A proline lodged within a helix, where prolines are uncommon, was the most distinctive residue of this site on prefoldin subunit alpha from Methanothermobacter thermautotrophicus. Around it lay a helical surface of mixed hydrophobic, polar and charged side chains.

The target sequence was: MEDQQRLEEIVNQLNIYQSQVELIQQQMEAVRATISELEILEKTLSDIQGKDGSETLVPVGAGSFIKAELKDTSEVIMSVGAGVAIKKNFEDAMESIKSQKNELESTLQKMGENLRKITDIMMKLSPQAEELLKKVRGSGE

The binder was a 115-residue nanobody (VHH) that started as: QLQLVESGGGLVQAGGSMRLSCAASRNIVPATMGWHRQAPGKQRELVAKIKYDKTDYADSVKGRFTISRDNTKNTVYLQMNSLKVEDTAVYYCAARKMLSEDDYWGQGTQVTVSS

In silico complex, binder last:
């Protein structure tokens, strides 16, 4: 009776922690994806520097392209959140990207610390649940 | 539903090293995680397992292979060093949830060790 109730309590706690861990892991993956997108932007901006008038391919759908020329590679229009975009020169754009990446890395670090705290609790509770299950099953006929 | 995806296999020369990864779709902390392998014409055998902070290895790989996990990436690893031709097999990631008799398996990754 007491062992069965405690087992149910620990299993319920573990289920809640399981859901929290999975949510944090999903959020961390989204942050990693954003960092990856910023790295692609950095490479693209670096690759197009000094290439005004260079030919490029513009996608027009269904895997088809048209040819265009780069008009002005000295500036880029960047999103800064909340549906707002601003014009930045190359140097300011690269600094902004670096700053955003640093903030996202710090966020990942904090999420990882929170995840570690929850997983440490789960590692303490899981053996207790196993021992209680053995007692409950061993007490039966 | 728990899903396991292995990666990192391939061709390696004898004496070389390789690291296998197993990405899990759900939190693996409460599960027993393991690596098994199946060589051509042989039965699948346990290579390594990890439960909480305890590891266990088959005699044939002790000292050469290391199982580990990264809970922030929900991933289990098998570091394989000093590889031998006898290590050639399909390697499977396996999981058994706490308080369950059910095993979950990945699709496997081929490891080939050439002399």
């Amino acid at each position: 009776m007491e062992d069965q109730q405690r087992l149910e309590e620990i299993v319920n706690q573990l289920n809640i922690y399981q859901s929290q861990v999975e949510l944090i892991q999903q959020q961390m993956e989204a942050v990693r994806a954003t960092i990856s997108e910023l790295e692609i932007l950095e490479k693209t901006l670096s690759d197009i520097q000094g290439k005004d008038g260079s030919e490029t391919l513009v996608p027009v759908g269904a895997g088809s392209f048209i040819k265009a020329e780069l008009k002005d590679t000295s500036e880029v229009i960047m999103s800064v959140g909340a549906g707002v975009a601003i014009k930045k020169n190359f140097e300011d754009a690269m600094e902004s990207i670096k700053s955003q990446k640093n903030e996202l890395e710090s966020t990942l670090q904090k999420m990882g610390e929170n995840l570690r705290k929850i997983t440490d609790i789960m590692m303490k509770l899981s053996p207790q649940a196993e021992e209680l299950l053995k007692k409950v099953r061993g007490s039966g006929e | 539903q728990l899903q396991l995806v292995e990666s990192g296999g391939g061709l390696v020369q004898a004496g070389g090293s390789m690291r296998l990864s197993c990405a899990a779709s759900r939190n693996i902390v409460p599960a027993t995680m393991g690596w098994h392998r199946q060589a051509p014409g042989k039965q699948r055998e346990l290579v390594a397992k990890i439960k909480y902070d305890k590891t266990d290895y088959a005699d044939s790989v002790k000292g050469r292979f290391t199982i580990s996990r990264d809970n922030t990436k929900n991933t289990v690893y098998l570091q394989m060093n000093s590889l031998k031709v006898e290590d050639t097999a399909v390697y499977y990631c396996a999981a058994r949830k706490m308080l369950s008799e059910d095993d979950y398996w990945g699709q496997g990754t081929q490891v080939t060790v050439s002399s």

Residues are numbered sequentially along each chain, not by an antibody scheme. All structures and binding effects were computed, not measured. Each design was made from the best one so far, the incumbent, and compared with it. The first incumbent was the starting nanobody, which could not be placed on the target with confidence.

Y52R in CDR2, compared with the incumbent, was predicted to preserve affinity for the target. The original tyrosine had no reliable placement, but the binder's new Arg52 rested against target Met123 and Pro127, hydrogen-bonded to Ser126 and formed a salt bridge with Glu130. Arginine can lay its long stem along a surface while its charged tip reaches polar partners. These plausible contacts brought no clear advantage, however, and the tyrosine stayed.

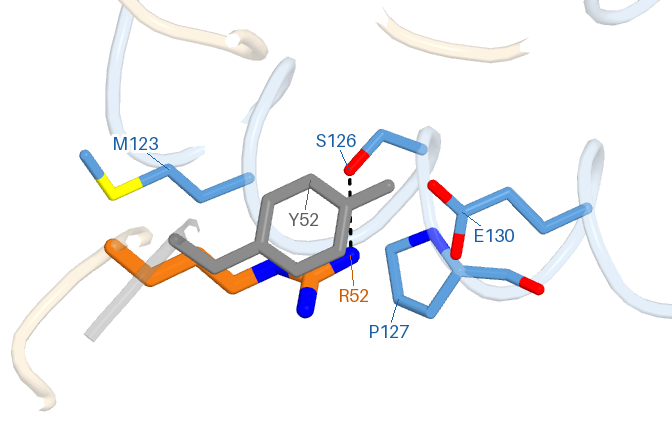
Y52R is shown with the old side chain in gray, the new one in orange, and target Met123, Ser126, Pro127 and Glu130 in blue. The close-ups each come from a single predicted structure, whose polar contacts are dashed; the text follows the consensus of the predictions, so the two can differ.

It seemed from the prediction that N27Q, in CDR1, left affinity where it was. Glutamine keeps the amide of asparagine and carries it one carbon farther from the backbone. Neither version settled into a trustworthy pose, so there was no sign that the extra reach found a partner, and the change was not kept.

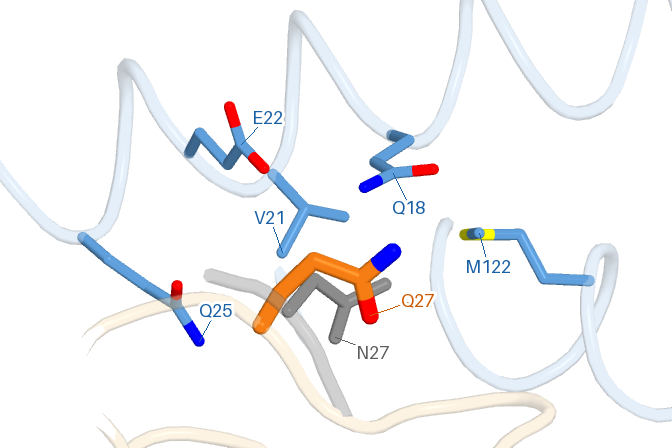
N27Q is shown beside target Gln18, Val21, Glu22, Gln25 and Met122.

With E101D in place in CDR3, predicted binding was about the same as for the incumbent. The change shortened the side chain while keeping its negative charge. The complex remained too uncertain for contacts to be assigned, but the result suggested that the exact length of this acid mattered little. The binder retained Glu101.

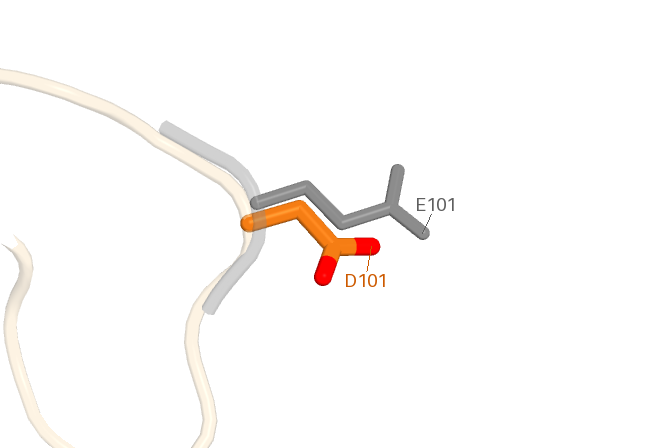
E101D is shown with no target residue close enough to be drawn.

Y52L was predicted to reduce affinity relative to the incumbent. Leucine is hydrophobic, but it is shorter than tyrosine and has no group at its tip that can form a hydrogen bond. Since arginine had been tolerated here, the loss of reach or polarity may have been the cost, although no dependable pose was available to confirm it.

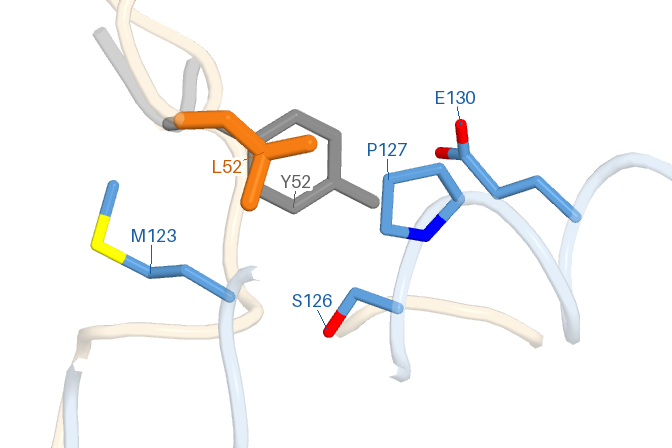
Y52L is shown with target Met123, Ser126, Pro127 and Glu130.

The calculations suggested that L99V, in CDR3, left affinity lower. Both residues are hydrophobic, but valine is shorter and branches immediately next to the backbone. One possible reading was that binder position 99 needed length as well as a nonpolar character. With the nanobody's placement unresolved, no particular lost contact could be blamed.

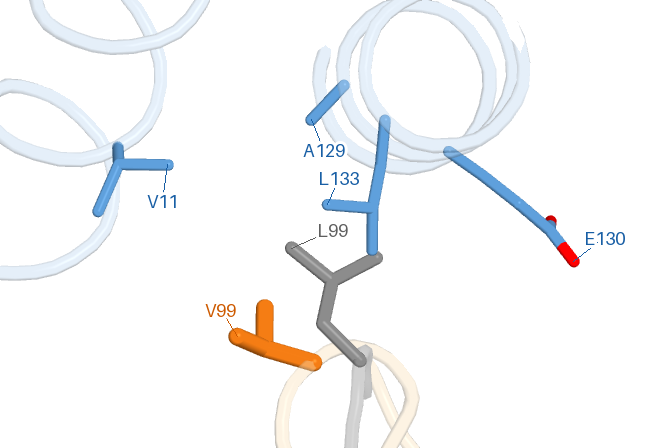
L99V is shown near target Val11, Ala129, Glu130 and Leu133.

With Y52H in place, modelled binding was weaker than for the incumbent. Histidine offers an aromatic ring and can form hydrogen bonds, but its polar atoms do not extend as far as a tyrosine hydroxyl or an arginine tip. The pose was again uncertain, so it was only an inference that reach mattered more than simply having a ring.

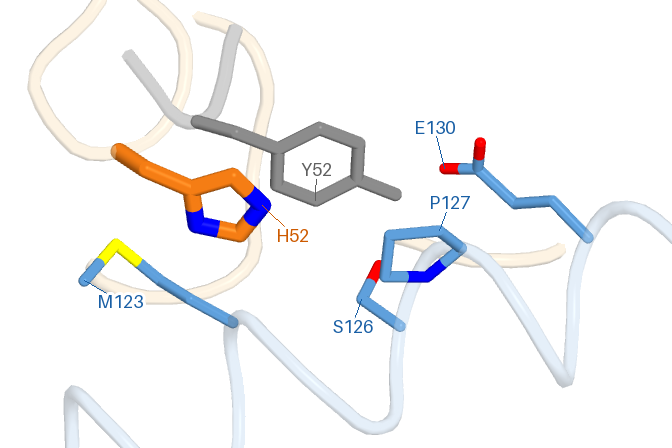
Y52H is shown alongside target Met123, Ser126, Pro127 and Glu130.

S100E in CDR3, set against the incumbent, was expected to preserve affinity. A small neutral side chain became a longer, negatively charged one, a swap that a tightly buried position would rarely accept. This hinted that binder position 100 had room around it, though neither design had a reliable pose. The serine was kept.

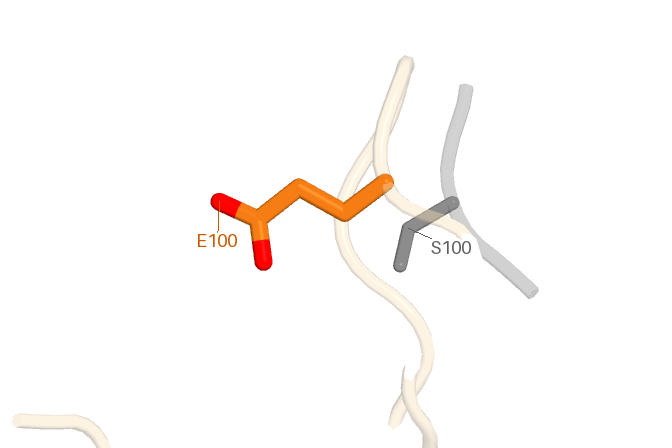
S100E is shown without target residues, none being near enough to draw.

It appeared from the modelling that L99M left affinity unchanged. Methionine is flexible and hydrophobic, and unlike valine it can reach at least as far as leucine. No contacts could be trusted, but the two substitutions together pointed to a preference for a fairly long nonpolar side chain. The binder's Leu99 remained.

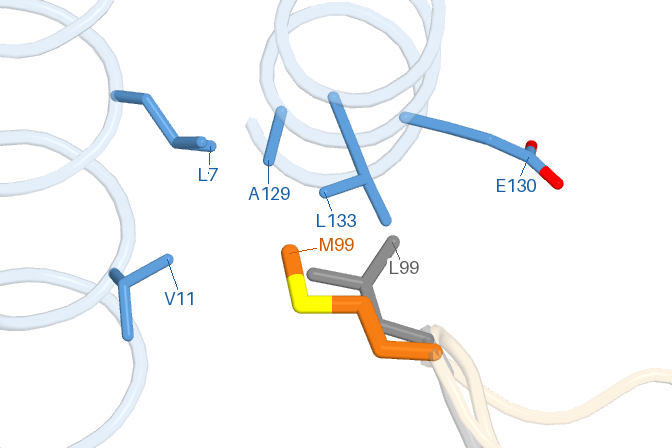
L99M is shown among target Leu7, Val11, Ala129, Glu130 and Leu133.

Once E101L was in place, computed binding was weaker than for the incumbent. Leucine removed the negative charge that aspartate had preserved. An acid at this binder position may have offered a favorable electrostatic interaction, or simply suited a loop exposed to water. Without a settled pose, contacts could not distinguish these explanations.

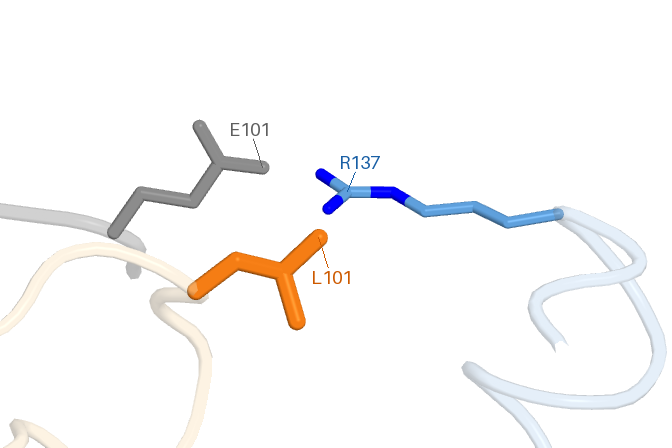
E101L is shown with target Arg137.

R26N in CDR1, compared with the incumbent, was predicted to reduce affinity. A long, positively charged side chain gave way to a short neutral amide. The target site included acidic residues, so a lost charge attraction was a reasonable guess, but neither design was placed firmly enough to show one. The starting sequence was still the incumbent.

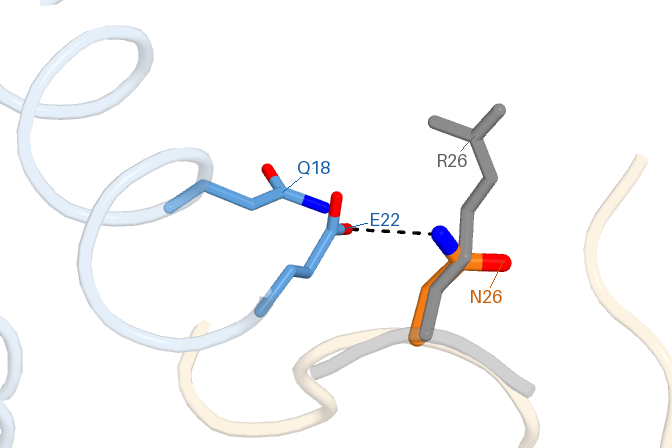
R26N is shown next to target Gln18 and Glu22.

The prediction suggested that N27V left affinity slightly higher. Where the asparagine version had lacked a convincing pose, the binder's Val27 now lay against target Val21 and Gln25, with a backbone hydrogen bond to target Gln18. Valine's side chain cannot form hydrogen bonds, but its compact nonpolar shape may have suited this helical patch better than the amide of asparagine or glutamine. N27V was carried forward in the new incumbent.

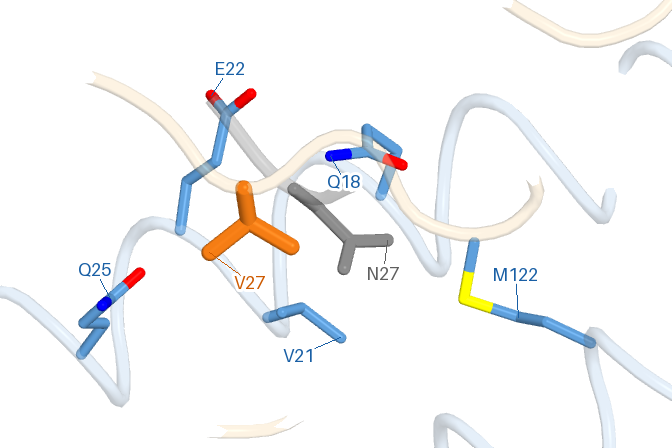
N27V is shown with target Gln18, Val21, Glu22, Gln25 and Met122.

With P30I added in CDR1, predicted binding was far stronger than for the incumbent. The binder's Pro30 had touched target Ser126, whereas Ile30 kept that contact and also reached target Leu14 and Met122. Isoleucine thus spanned hydrophobic residues from distant parts of the target chain, and removing the proline ring may also have let the loop sit differently.

The effects extended into the binder's framework. Its Asn71 gained a backbone hydrogen bond to target Gln25, and its Thr72 gained packing against target Met28 and a hydrogen bond to target Arg32. Meanwhile, the backbone bond between binder Val27 and target Gln18 disappeared. The large gain therefore probably reflected better seating of the whole nanobody as well as local packing. This design, carrying N27V and P30I, became the incumbent.

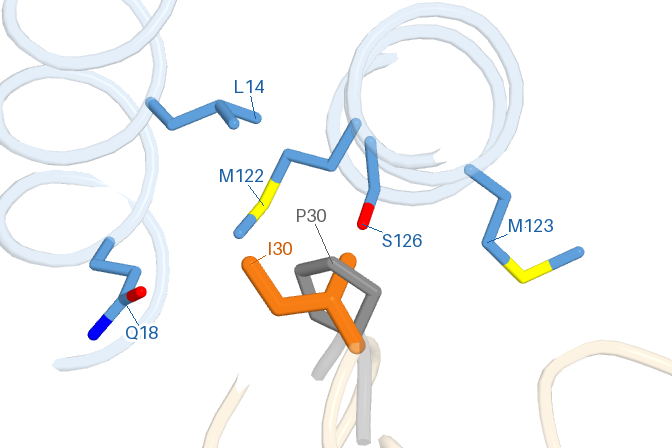
P30I is shown among target Leu14, Gln18, Met122, Met123 and Ser126.

Y52T, compared with this incumbent, was predicted to reduce affinity. The binder's Tyr52 had lain across target Met123, Ser126 and Pro127 and hydrogen-bonded to Ser126 and Glu130, while threonine only grazed Met123 and Ser126. Elsewhere, binder Met98 gained contact with target Ala129 and Glu130, binder Glu101 formed a salt bridge with target Arg137, and binder Lys73 no longer sat close to the like charge of target Arg32. These apparent benefits did not make up the difference. As with leucine and histidine, the replacement was probably too short to do tyrosine's work.

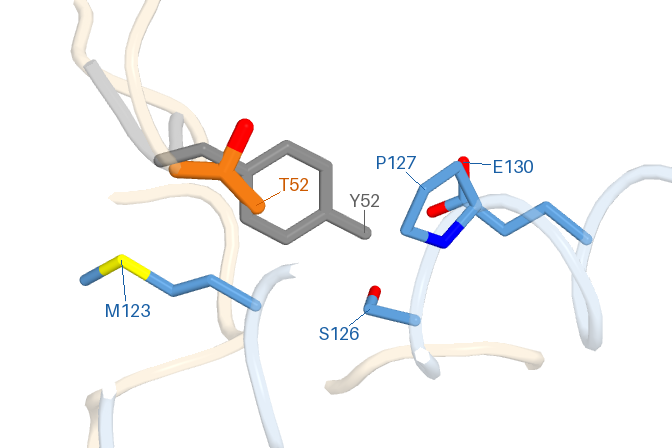
Y52T is shown beside target Met123, Ser126, Pro127 and Glu130.

It seemed from the calculations that K51R, in CDR2, left affinity lower. Both lysine and arginine formed a salt bridge with target Glu130, but with arginine present, the neighboring binder Tyr52 lost its hydrogen bond to that glutamate. The bulkier charged group may have disturbed an arrangement in which adjacent residues shared a partner. New packing of binder Met98 against target Glu130 and a salt bridge from binder Glu101 to target Arg137 did not compensate, and the lysine stayed.

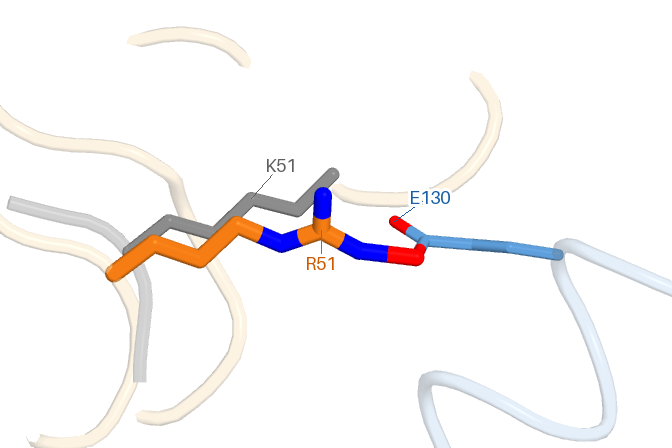
K51R is shown with target Glu130.

With K97L in place in CDR3, modelled binding was about the same as for the incumbent. Neither lysine nor leucine made lasting contact with the target, which probably explained why such different side chains were interchangeable. The salt bridge between binder Glu101 and target Arg137 appeared here too, again without an overall gain, and the change was not adopted.

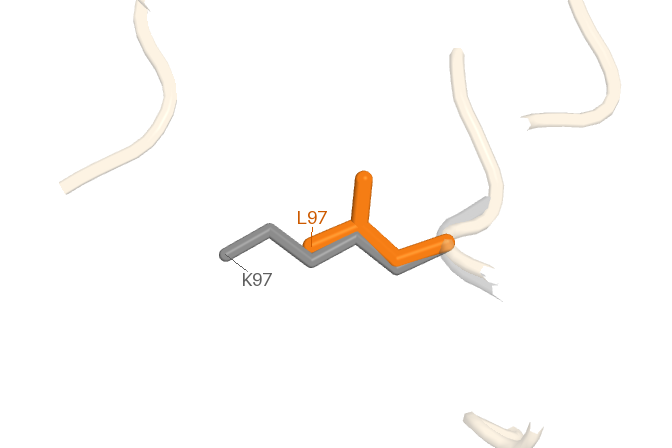
K97L is shown with no target residue near enough to include.

M98L in CDR3, compared with the incumbent, was predicted to enhance affinity slightly. The binder's Met98 had contacted target Leu14 and Ser126, while Leu98 sat against target Ser126 and Glu130. Binder Tyr52 also lost its hydrogen bond to target Ser126. This exchange of contacts did not clearly explain the improvement, though leucine is less flexible than methionine and may have given up less freedom on binding. The change was kept.

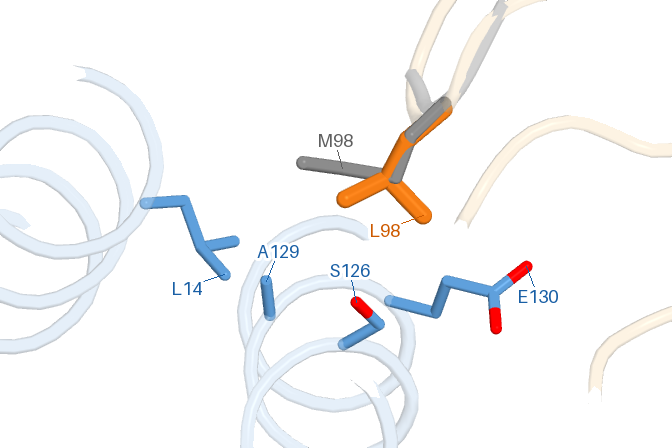
M98L is shown near target Leu14, Ser126, Ala129 and Glu130.

The best design overall combined N27V, P30I and M98L. It was predicted to bind far better than the starting nanobody, although confidence in its modelled interface was only moderate.

Its sequence was: QLQLVESGGGLVQAGGSMRLSCAASRVIVIATMGWHRQAPGKQRELVAKIKYDKTDYADSVKGRFTISRDNTKNTVYLQMNSLKVEDTAVYYCAARKLLSEDDYWGQGTQVTVSS

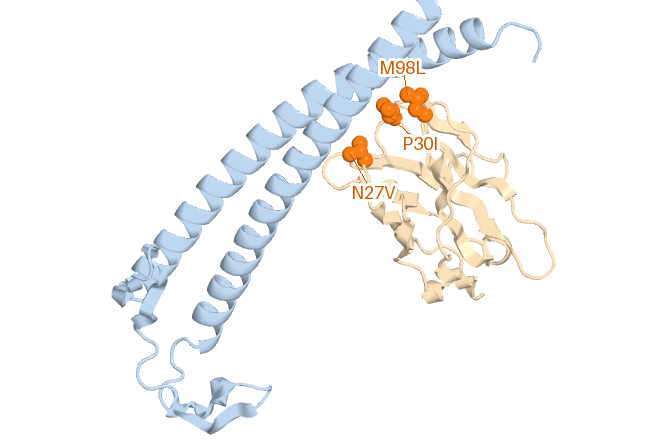
The whole final complex is shown with the target in pale blue, the binder in pale orange, and the side chains changed by N27V, P30I and M98L as orange spheres.

Taken together, the predictions favored a binder that laid hydrophobic side chains along the target's helices. In CDR1, Ile30 brought the largest gain and met target Leu14, Met122 and Ser126. Binder Val27 covered target Gln18, Val21 and Glu22, while binder Val29, which was never varied, covered target Thr119, Met122 and Met123. In CDR3, leucine was slightly preferred at position 98, and leucine or methionine suited position 99, where the leucine met target Ala129, Glu130 and Leu133.

Around this packing, the predictions favored long side chains able to reach the target's acids. Binder Arg26 paired with target Glu22, and binder Lys51 and Tyr52 shared target Glu130. The binder's framework added hydrogen bonds from Asn71 and Asn74 to target Gln25 and from Thr72 to target Arg32. Those framework positions went untested, as did binder Lys73 with its potentially repulsive approach to the same arginine.

The changes to avoid in the binder, by these predictions, were shortening position 52 to leucine, histidine or threonine, shrinking Leu99 to valine, replacing Arg26 with asparagine or Glu101 with leucine, and even the seemingly conservative swap of Lys51 for arginine.